# Fitting a Minibinder to a DUF4268 Protein

How does a small helical protein cover a greasy surface that is ringed with charges? Our target, a DUF4268 domain-containing protein from Crocinitomicaceae, sets leucine, valine, isoleucine and tyrosine among acidic, basic and amide groups. Burying hydrocarbon generally pays, while taking water from polar groups costs energy unless they find new partners.

Every structure and outcome here reflects a prediction model's picture of the interface, not a laboratory measurement.

Target sequence: MLSKEERKLMNQVFWTRFKEQAGIFKGENGNKINWVNYPTRLKPLYIRLTVDKTCARFSIEIQDKDEGIRDIIWEQMIELKKVLETEMGTYGEWEKIQFNLSNQPISRISWIKEDINIYHKEDHQKAYDFLIDTLRRFDRFYNTYGDILIGLVK

Starting binder, 64 residues: MARRSKYSEKRREKYFFAFMKSLVNSASKLSPERVLSKILLFMDFLDMSPEEFAEYLKKFLEEQ

Predicted structure:
Amino acid sequence: MLSKEERKLMNQVFWTRFKEQAGIFKGENGNKINWVNYPTRLKPLYIRLTVDKTCARFSIEIQDKDEGIRDIIWEQMIELKKVLETEMGTYGEWEKIQFNLSNQPISRISWIKEDINIYHKEDHQKAYDFLIDTLRRFDRFYNTYGDILIGLVK
Amino acid sequence: MARRSKYSEKRREKYFFAFMKSLVNSASKLSPERVLSKILLFMDFLDMSPEEFAEYLKKFLEEQ
Repeated sequence: MLSKEERKLMNQVFWTRFKEQAGIFKGENGNKINWVNYPTRLKPLYIRLTVDKTCARFSIEIQDKDEGIRDIIWEQMIELKKVLETEMGTYGEWEKIQFNLSNQPISRISWIKEDINIYHKEDHQKAYDFLIDTLRRFDRFYNTYGDILIGLVK
Repeated sequence: MARRSKYSEKRREKYFFAFMKSLVNSASKLSPERVLSKILLFMDFLDMSPEEFAEYLKKFLEEQ
């Protein structure tokens, strides 16, 4: 029912308002964080936020052409699994072999809020709450353990 | 007797130093309850006793 232009506008509005709400919060260390593009300080490691017609998803993505680099980081994440899931508050979806939207090979660990449609305005606040809470939990984990991941590839 | 740990002494030390550097950088911004929670989760992660924690802490401080 929504036109292509209406869908594009709703998407833009969604992420603009997300950035406004997330911007209230600082990292665990009191630092300002670009929550939309979380700074992992590790090139192969990305935090991806997606909201579509079915869900909101927070993902830790390991992306590099070199499978060896992806495997090193993946195995480190597996070692930290209990700690990560404790900080995140629940079990994640662990996918060692997956492909991103650009069809590039990745490893991915996700937390998902079901029954969210980005084109339903009544769902937006639920998505913001989920994404912001999940990001803040990840930041708590990453402040403690991120340097270990960074040390492995440097 | 010392059966245990899934983690070598070198690996536990590496984790401890990273943990302590993170904690030092953040402790003034954290509630005491959050600091304790981080310590307890870390110790559980590595099967680390309070005595072992103290030994690693001493080593960390000597190297700063």

Two binder helices supply most of the contacts. Each mutant is made from the current lead, initially this starting binder, and compared with it.

## 1. L30A and L41F

Binder Leu30, in a loop, touches target Glu28, while Leu41, in helix 2, rests against target Val83, Thr86 and Glu87. What if one shrinks and the other grows?

Result: The mutant ranks far worse, with no reliable placement on the target. A rigid ring may fit poorly at 41, though trimming Leu30 could also contribute.

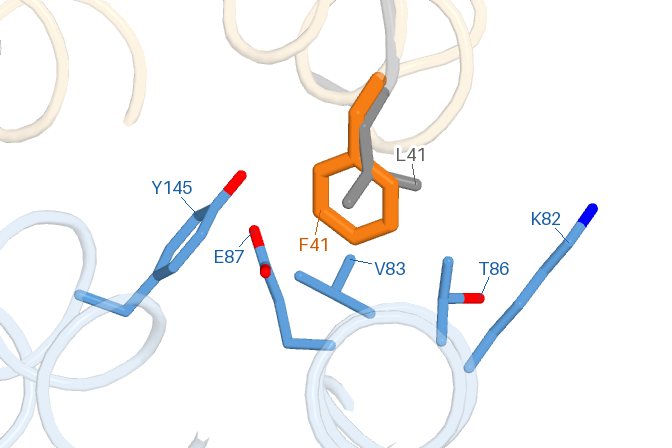
L41F overlaid on the earlier pose, with the old side chain gray, the new one orange, and target residues including Val83, Thr86 and Glu87 blue. Throughout, dashed lines are the polar contacts of just the one model drawn; some don't hold up in repeat predictions, and the text doesn't count them.

## 2. K29H and L30I

Binder Lys29, ending helix 1, lies against target Asn29, and Leu30 against target Glu28. How will histidine and isoleucine fare?

Result: The pair is predicted to be helpful and enters the current lead. His29 hydrogen-bonds to the backbone of target Asn29 and also reaches target Gly30, while Ile30 keeps leucine's contact. The added bond is a plausible cause, but neither mutation is tested alone.

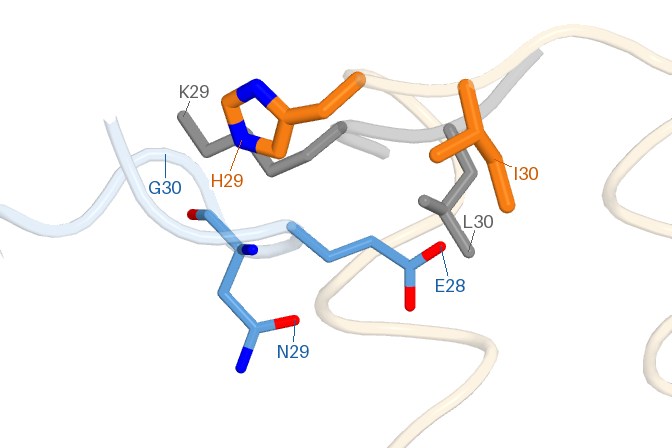
K29H and L30I beside target Glu28, Asn29 and Gly30.

## 3. S22N and S26N

In helix 1, Ser22 hydrogen-bonds to both backbone and side chain of target Asn143, while Ser26 grazes target Glu28, Asn29 and Asn143. What would two amides do?

Result: They are computed to be strongly unfavorable. Binder Asn22 keeps only the backbone bond, and Asn26 leans on target Asn29. Small serines may suit this polar edge better.

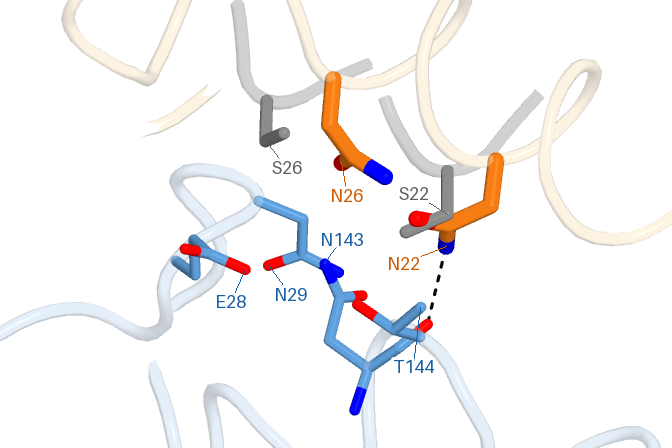
S22N and S26N near target Asn29 and Asn143.

## 4. Y7F and F45I

The binder's loop residue Tyr7 hydrogen-bonds to target Glu79, and Phe45, in helix 2, covers target Leu80, Val83 and Tyr145. What follows from removing the first's hydroxyl and the second's ring?

Result: Binding is predicted to weaken greatly, and no dependable complex emerges. Isoleucine may cover the hydrophobic patch poorly, although the missing hydroxyl confounds that reading.

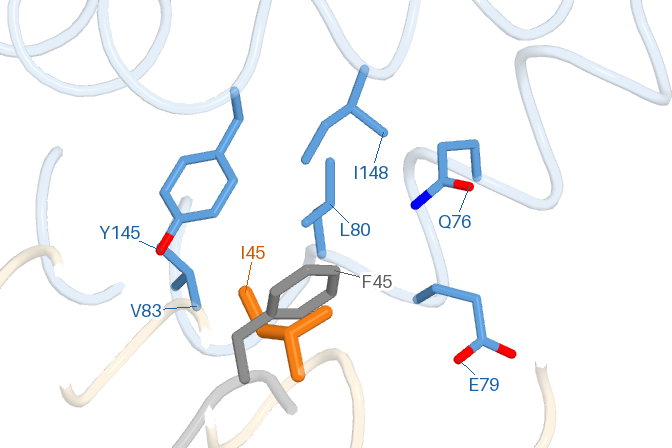
F45I among target Leu80, Val83 and Tyr145.

## 5. Y7K and A18L

Tyr7 bonds to target Glu79, whereas Ala18, in helix 1, has no consistent partner. What do lysine and leucine change?

Result: This mutant ranks better and becomes the current lead. Lys7 makes no lasting contact, but Leu18 reaches target Asp147 and Ile148. The added packing probably outweighs the lost hydrogen bond.

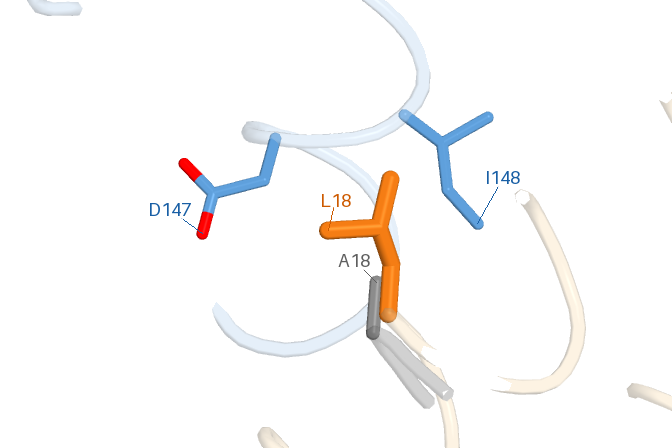
A18L beside target Asp147 and Ile148.

## 6. Y15R and S26Q

Along helix 1, Tyr15 now rests on target Ile148 and Leu152, and Ser26 hydrogen-bonds to target Asn29 and Asn143. How do long polar side chains compare?

Result: They are predicted to be very harmful. Arg15 gains a salt bridge to target Glu79 and a hydrogen bond to target Gln76, but leaves Ile148. Gln26 bonds to the backbone of target Asn143 and loses Asn29. The new polar links apparently cannot repay what is lost.

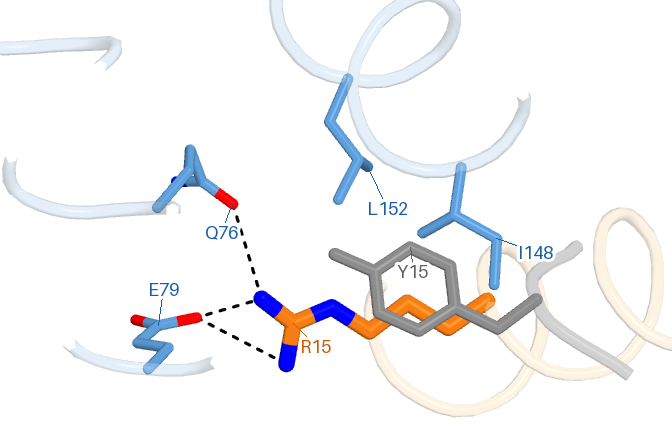
Y15R with target Gln76, Glu79, Ile148 and Leu152.

## 7. L41H and D44W

Leu41 contacts target Val83, Thr86 and Glu87, and one turn along, Asp44 forms a salt bridge with target Lys82. What happens with rings at both positions?

Result: The design ranks far worse, its placement uncertain. Tryptophan cannot form the salt bridge and histidine brings polarity to a packing position, so either could be responsible.

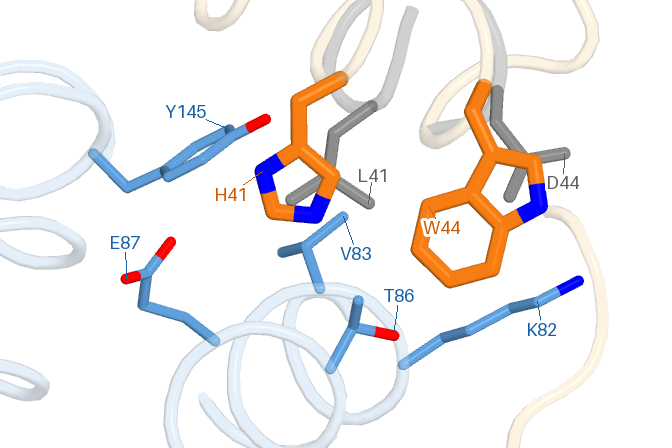
L41H and D44W facing target Lys82, Val83, Thr86 and Glu87.

## 8. K38Q and F45Y

Lys38, in helix 2, pairs with target Glu28 and hydrogen-bonds to target Thr144. Phe45 touches target Glu79, Leu80, Val83 and Tyr145. What if we remove a charge and add a hydroxyl?

Result: The combination is computed to be highly unfavorable, and no convincing arrangement appears. Losing the charge pair or burying the hydroxyl might explain it.

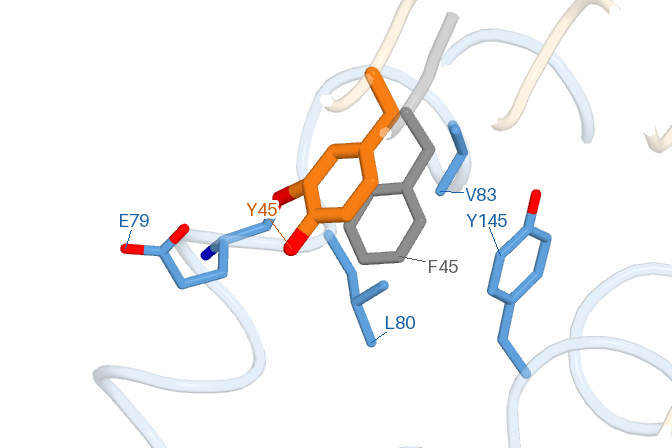
F45Y near target Glu79, Leu80, Val83 and Tyr145.

## 9. F42L and D44A

On helix 2, Phe42 meets target Tyr145 and Asp44 pairs with target Lys82. How will smaller side chains do?

Result: Predicted binding weakens sharply, leaving no trustworthy structure to inspect. The aromatic contact, the salt bridge or both may help seat this helix.

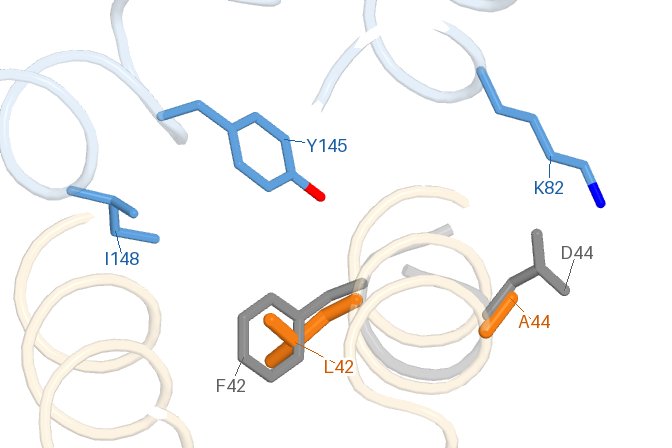
F42L and D44A overlaid on the earlier pose, near target Lys82 and Tyr145.

## 10. L18M and L41F

Leu18 lies against target Asp147 and Ile148, and Leu41 against target Val83, Thr86 and Glu87. Does it matter which hydrophobic residues sit here?

Result: The mutant ranks far below the current lead and cannot be placed reliably. Both mutants carrying Phe41 fare badly, which casts suspicion on that ring without isolating it.

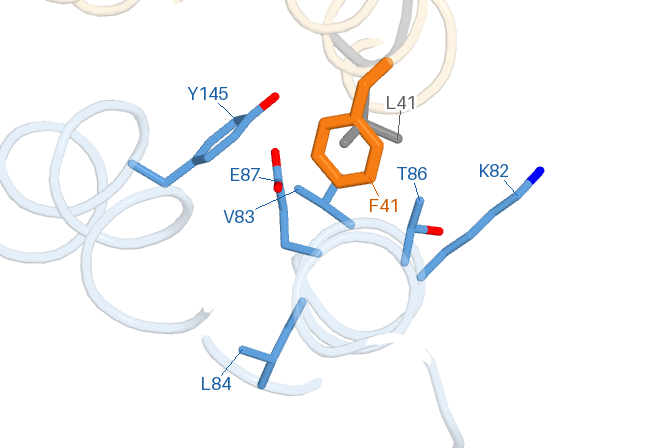
L41F overlaid on the earlier pose, beside target Val83, Thr86 and Glu87.

## 11. K38D and F45L

Lys38 links target Glu28 and Thr144, while Phe45 spans target Glu79, Leu80, Val83 and Tyr145. What comes of reversing the charge and replacing the ring?

Result: This is predicted to be very harmful. Asp38 keeps the bond to target Thr144 but loses the salt bridge and sits near target Glu87, probably repelling it. Leu45 reaches only target Leu80 and Val83. Binder Ser22 gains a hydrogen bond, but His29 loses one and Leu41 sheds packing.

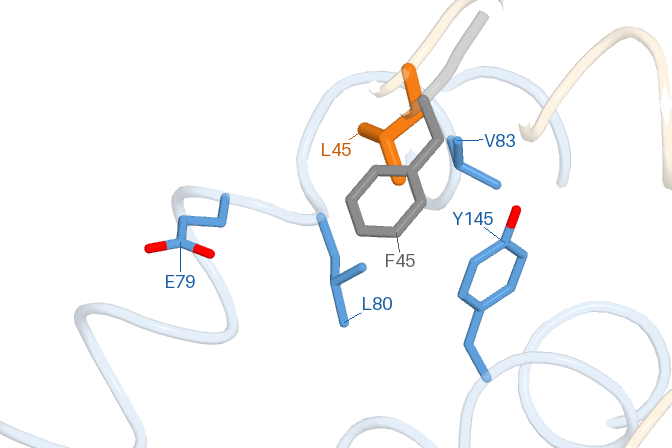
F45L with target Leu80, Val83 and Tyr145.

## 12. K7Y and Y15I

Binder Lys7 has no regular partner, and Tyr15 touches target Ile148 and Leu152. What if tyrosine returns to 7 and isoleucine takes 15?

Result: The pair is computed to be favorable, giving a new current lead. Ile15 keeps both contacts, and Tyr7 now hydrogen-bonds to target Gln76 and touches target Leu152. Binder Arg11 trades its salt bridge with target Glu79 for packing on that same leucine, while Ser22 loses its bond to the target Asn143 backbone. A smaller residue at 15 may let neighbors gather around target Leu152.

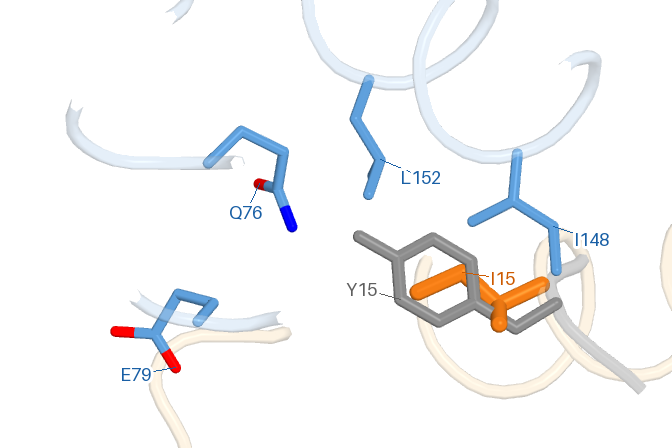
Y15I among target Gln76, Glu79, Ile148 and Leu152.

## 13. K6R and F45W

Lys6, in the binder's loop, only brushes target Glu79, and Phe45 covers target Leu80, Val83 and Tyr145. What do larger relatives bring?

Result: They are predicted to be harmless, ranking about level, and are not carried forward. Arg6 forms a salt bridge with target Glu79, while Trp45 bonds to that residue's backbone and preserves the packing. The contacts do not explain why these additions earn nothing.

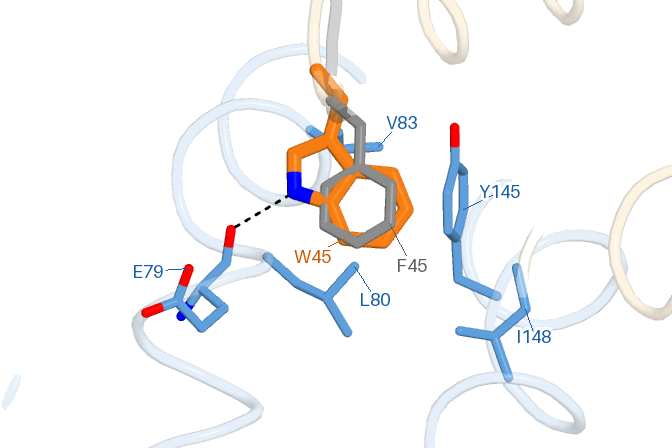
F45W beside target Glu79, Leu80, Val83 and Tyr145.

## 14. I15L and H29K

Ile15 touches target Ile148 and Leu152, and His29 bonds to the backbone of target Asn29. How do an isomer and the original lysine compare?

Result: The mutant ranks worse. Both positions keep their contacts, and binder Ser26 and Phe42 even gain partners, so the contacts leave this decline unexplained.

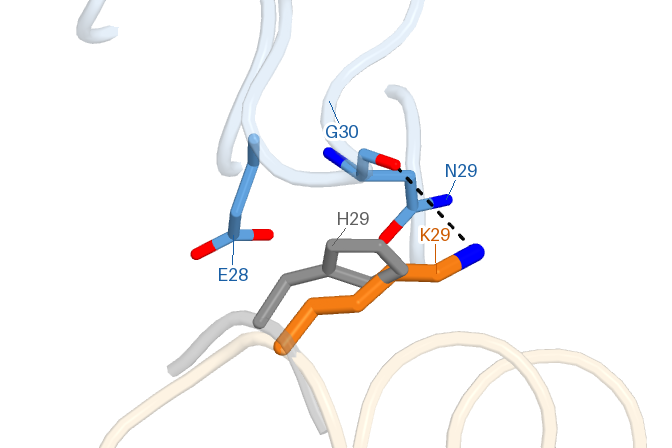
H29K near target Glu28, Asn29 and Gly30.

## 15. L18F and F19I

In helix 1, Leu18 meets target Asp147 and Ile148, and Phe19 meets target Thr144. What if the ring moves one position earlier?

Result: Binding is predicted to be much weaker, with no well-defined complex. Crowding at 18 or lost coverage at 19 could be the cause.

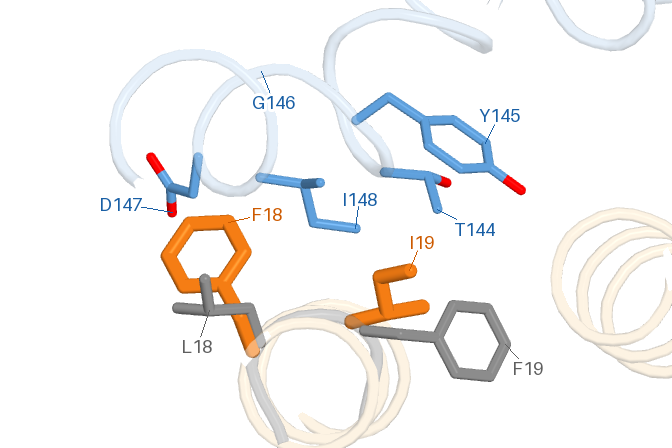
L18F and F19I overlaid on the earlier pose, near target Thr144, Asp147 and Ile148.

## 16. H29N and L41M

His29 bonds to the target Asn29 backbone, and Leu41 rests on target Val83, Thr86 and Glu87. What will an amide and a thioether do?

Result: The ranking is essentially unchanged, and the current lead stays. Both replacements reproduce the old contacts. Flexible, nonpolar methionine may adapt where rings cannot.

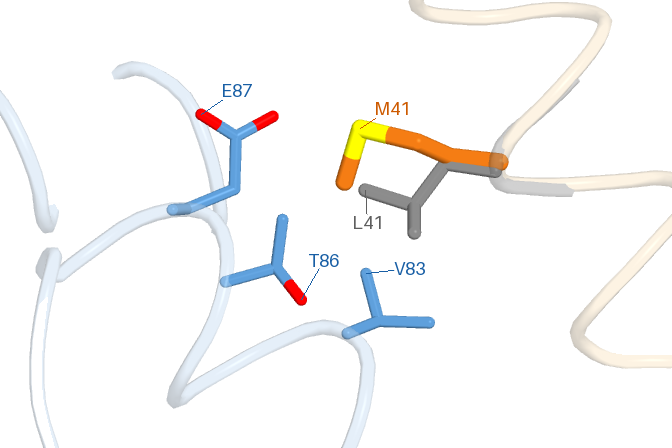
L41M against target Val83, Thr86 and Glu87.

## What does this target want?

The best design is mutant 12, which ranks far better than the start and has a confidently predicted interface. It carries Y15I, A18L, K29H and L30I, with Tyr7 restored.

Final binder: MARRSKYSEKRREKIFFLFMKSLVNSASHISPERVLSKILLFMDFLDMSPEEFAEYLKKFLEEQ

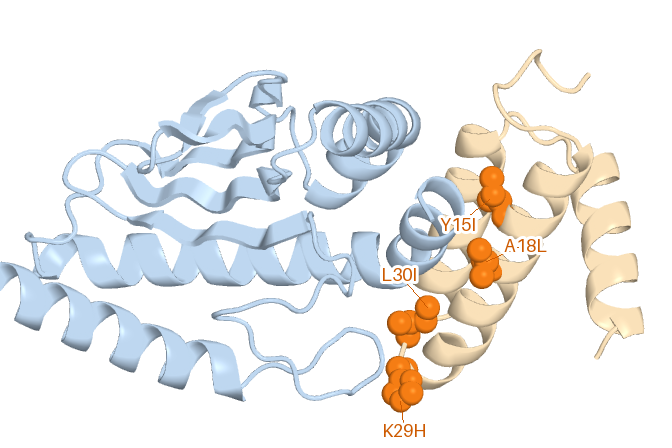
The final complex, with the target pale blue, the binder pale orange, and side chains that differ from the start as orange spheres.

On helix 1, the predictions favor aliphatic Ile15 and Leu18 around target Ile148, with aromatic Phe19 against target Thr144. At the edges, they favor hydrogen-bond donors, Tyr7 toward target Gln76 and His29 or asparagine toward the target Asn29 backbone, along with small serines at 22 and 26.

On helix 2, they favor leucine or methionine at 41, phenylalanine at 42, and phenylalanine or tryptophan at 45, together covering target Leu80, Val83 and Tyr145. Complementary charges flank this patch: binder Arg34 pairs with target Glu28 and Glu87, binder Lys38 with target Glu28, and binder Asp44 with target Lys82.

Because the mutations come in pairs, blame for any one remains tentative. Still, the predictions argue against arginine at 15, rings at 18 or 41, tyrosine or smaller aliphatic residues at 45, and giving up the matched charges at 38 and 44.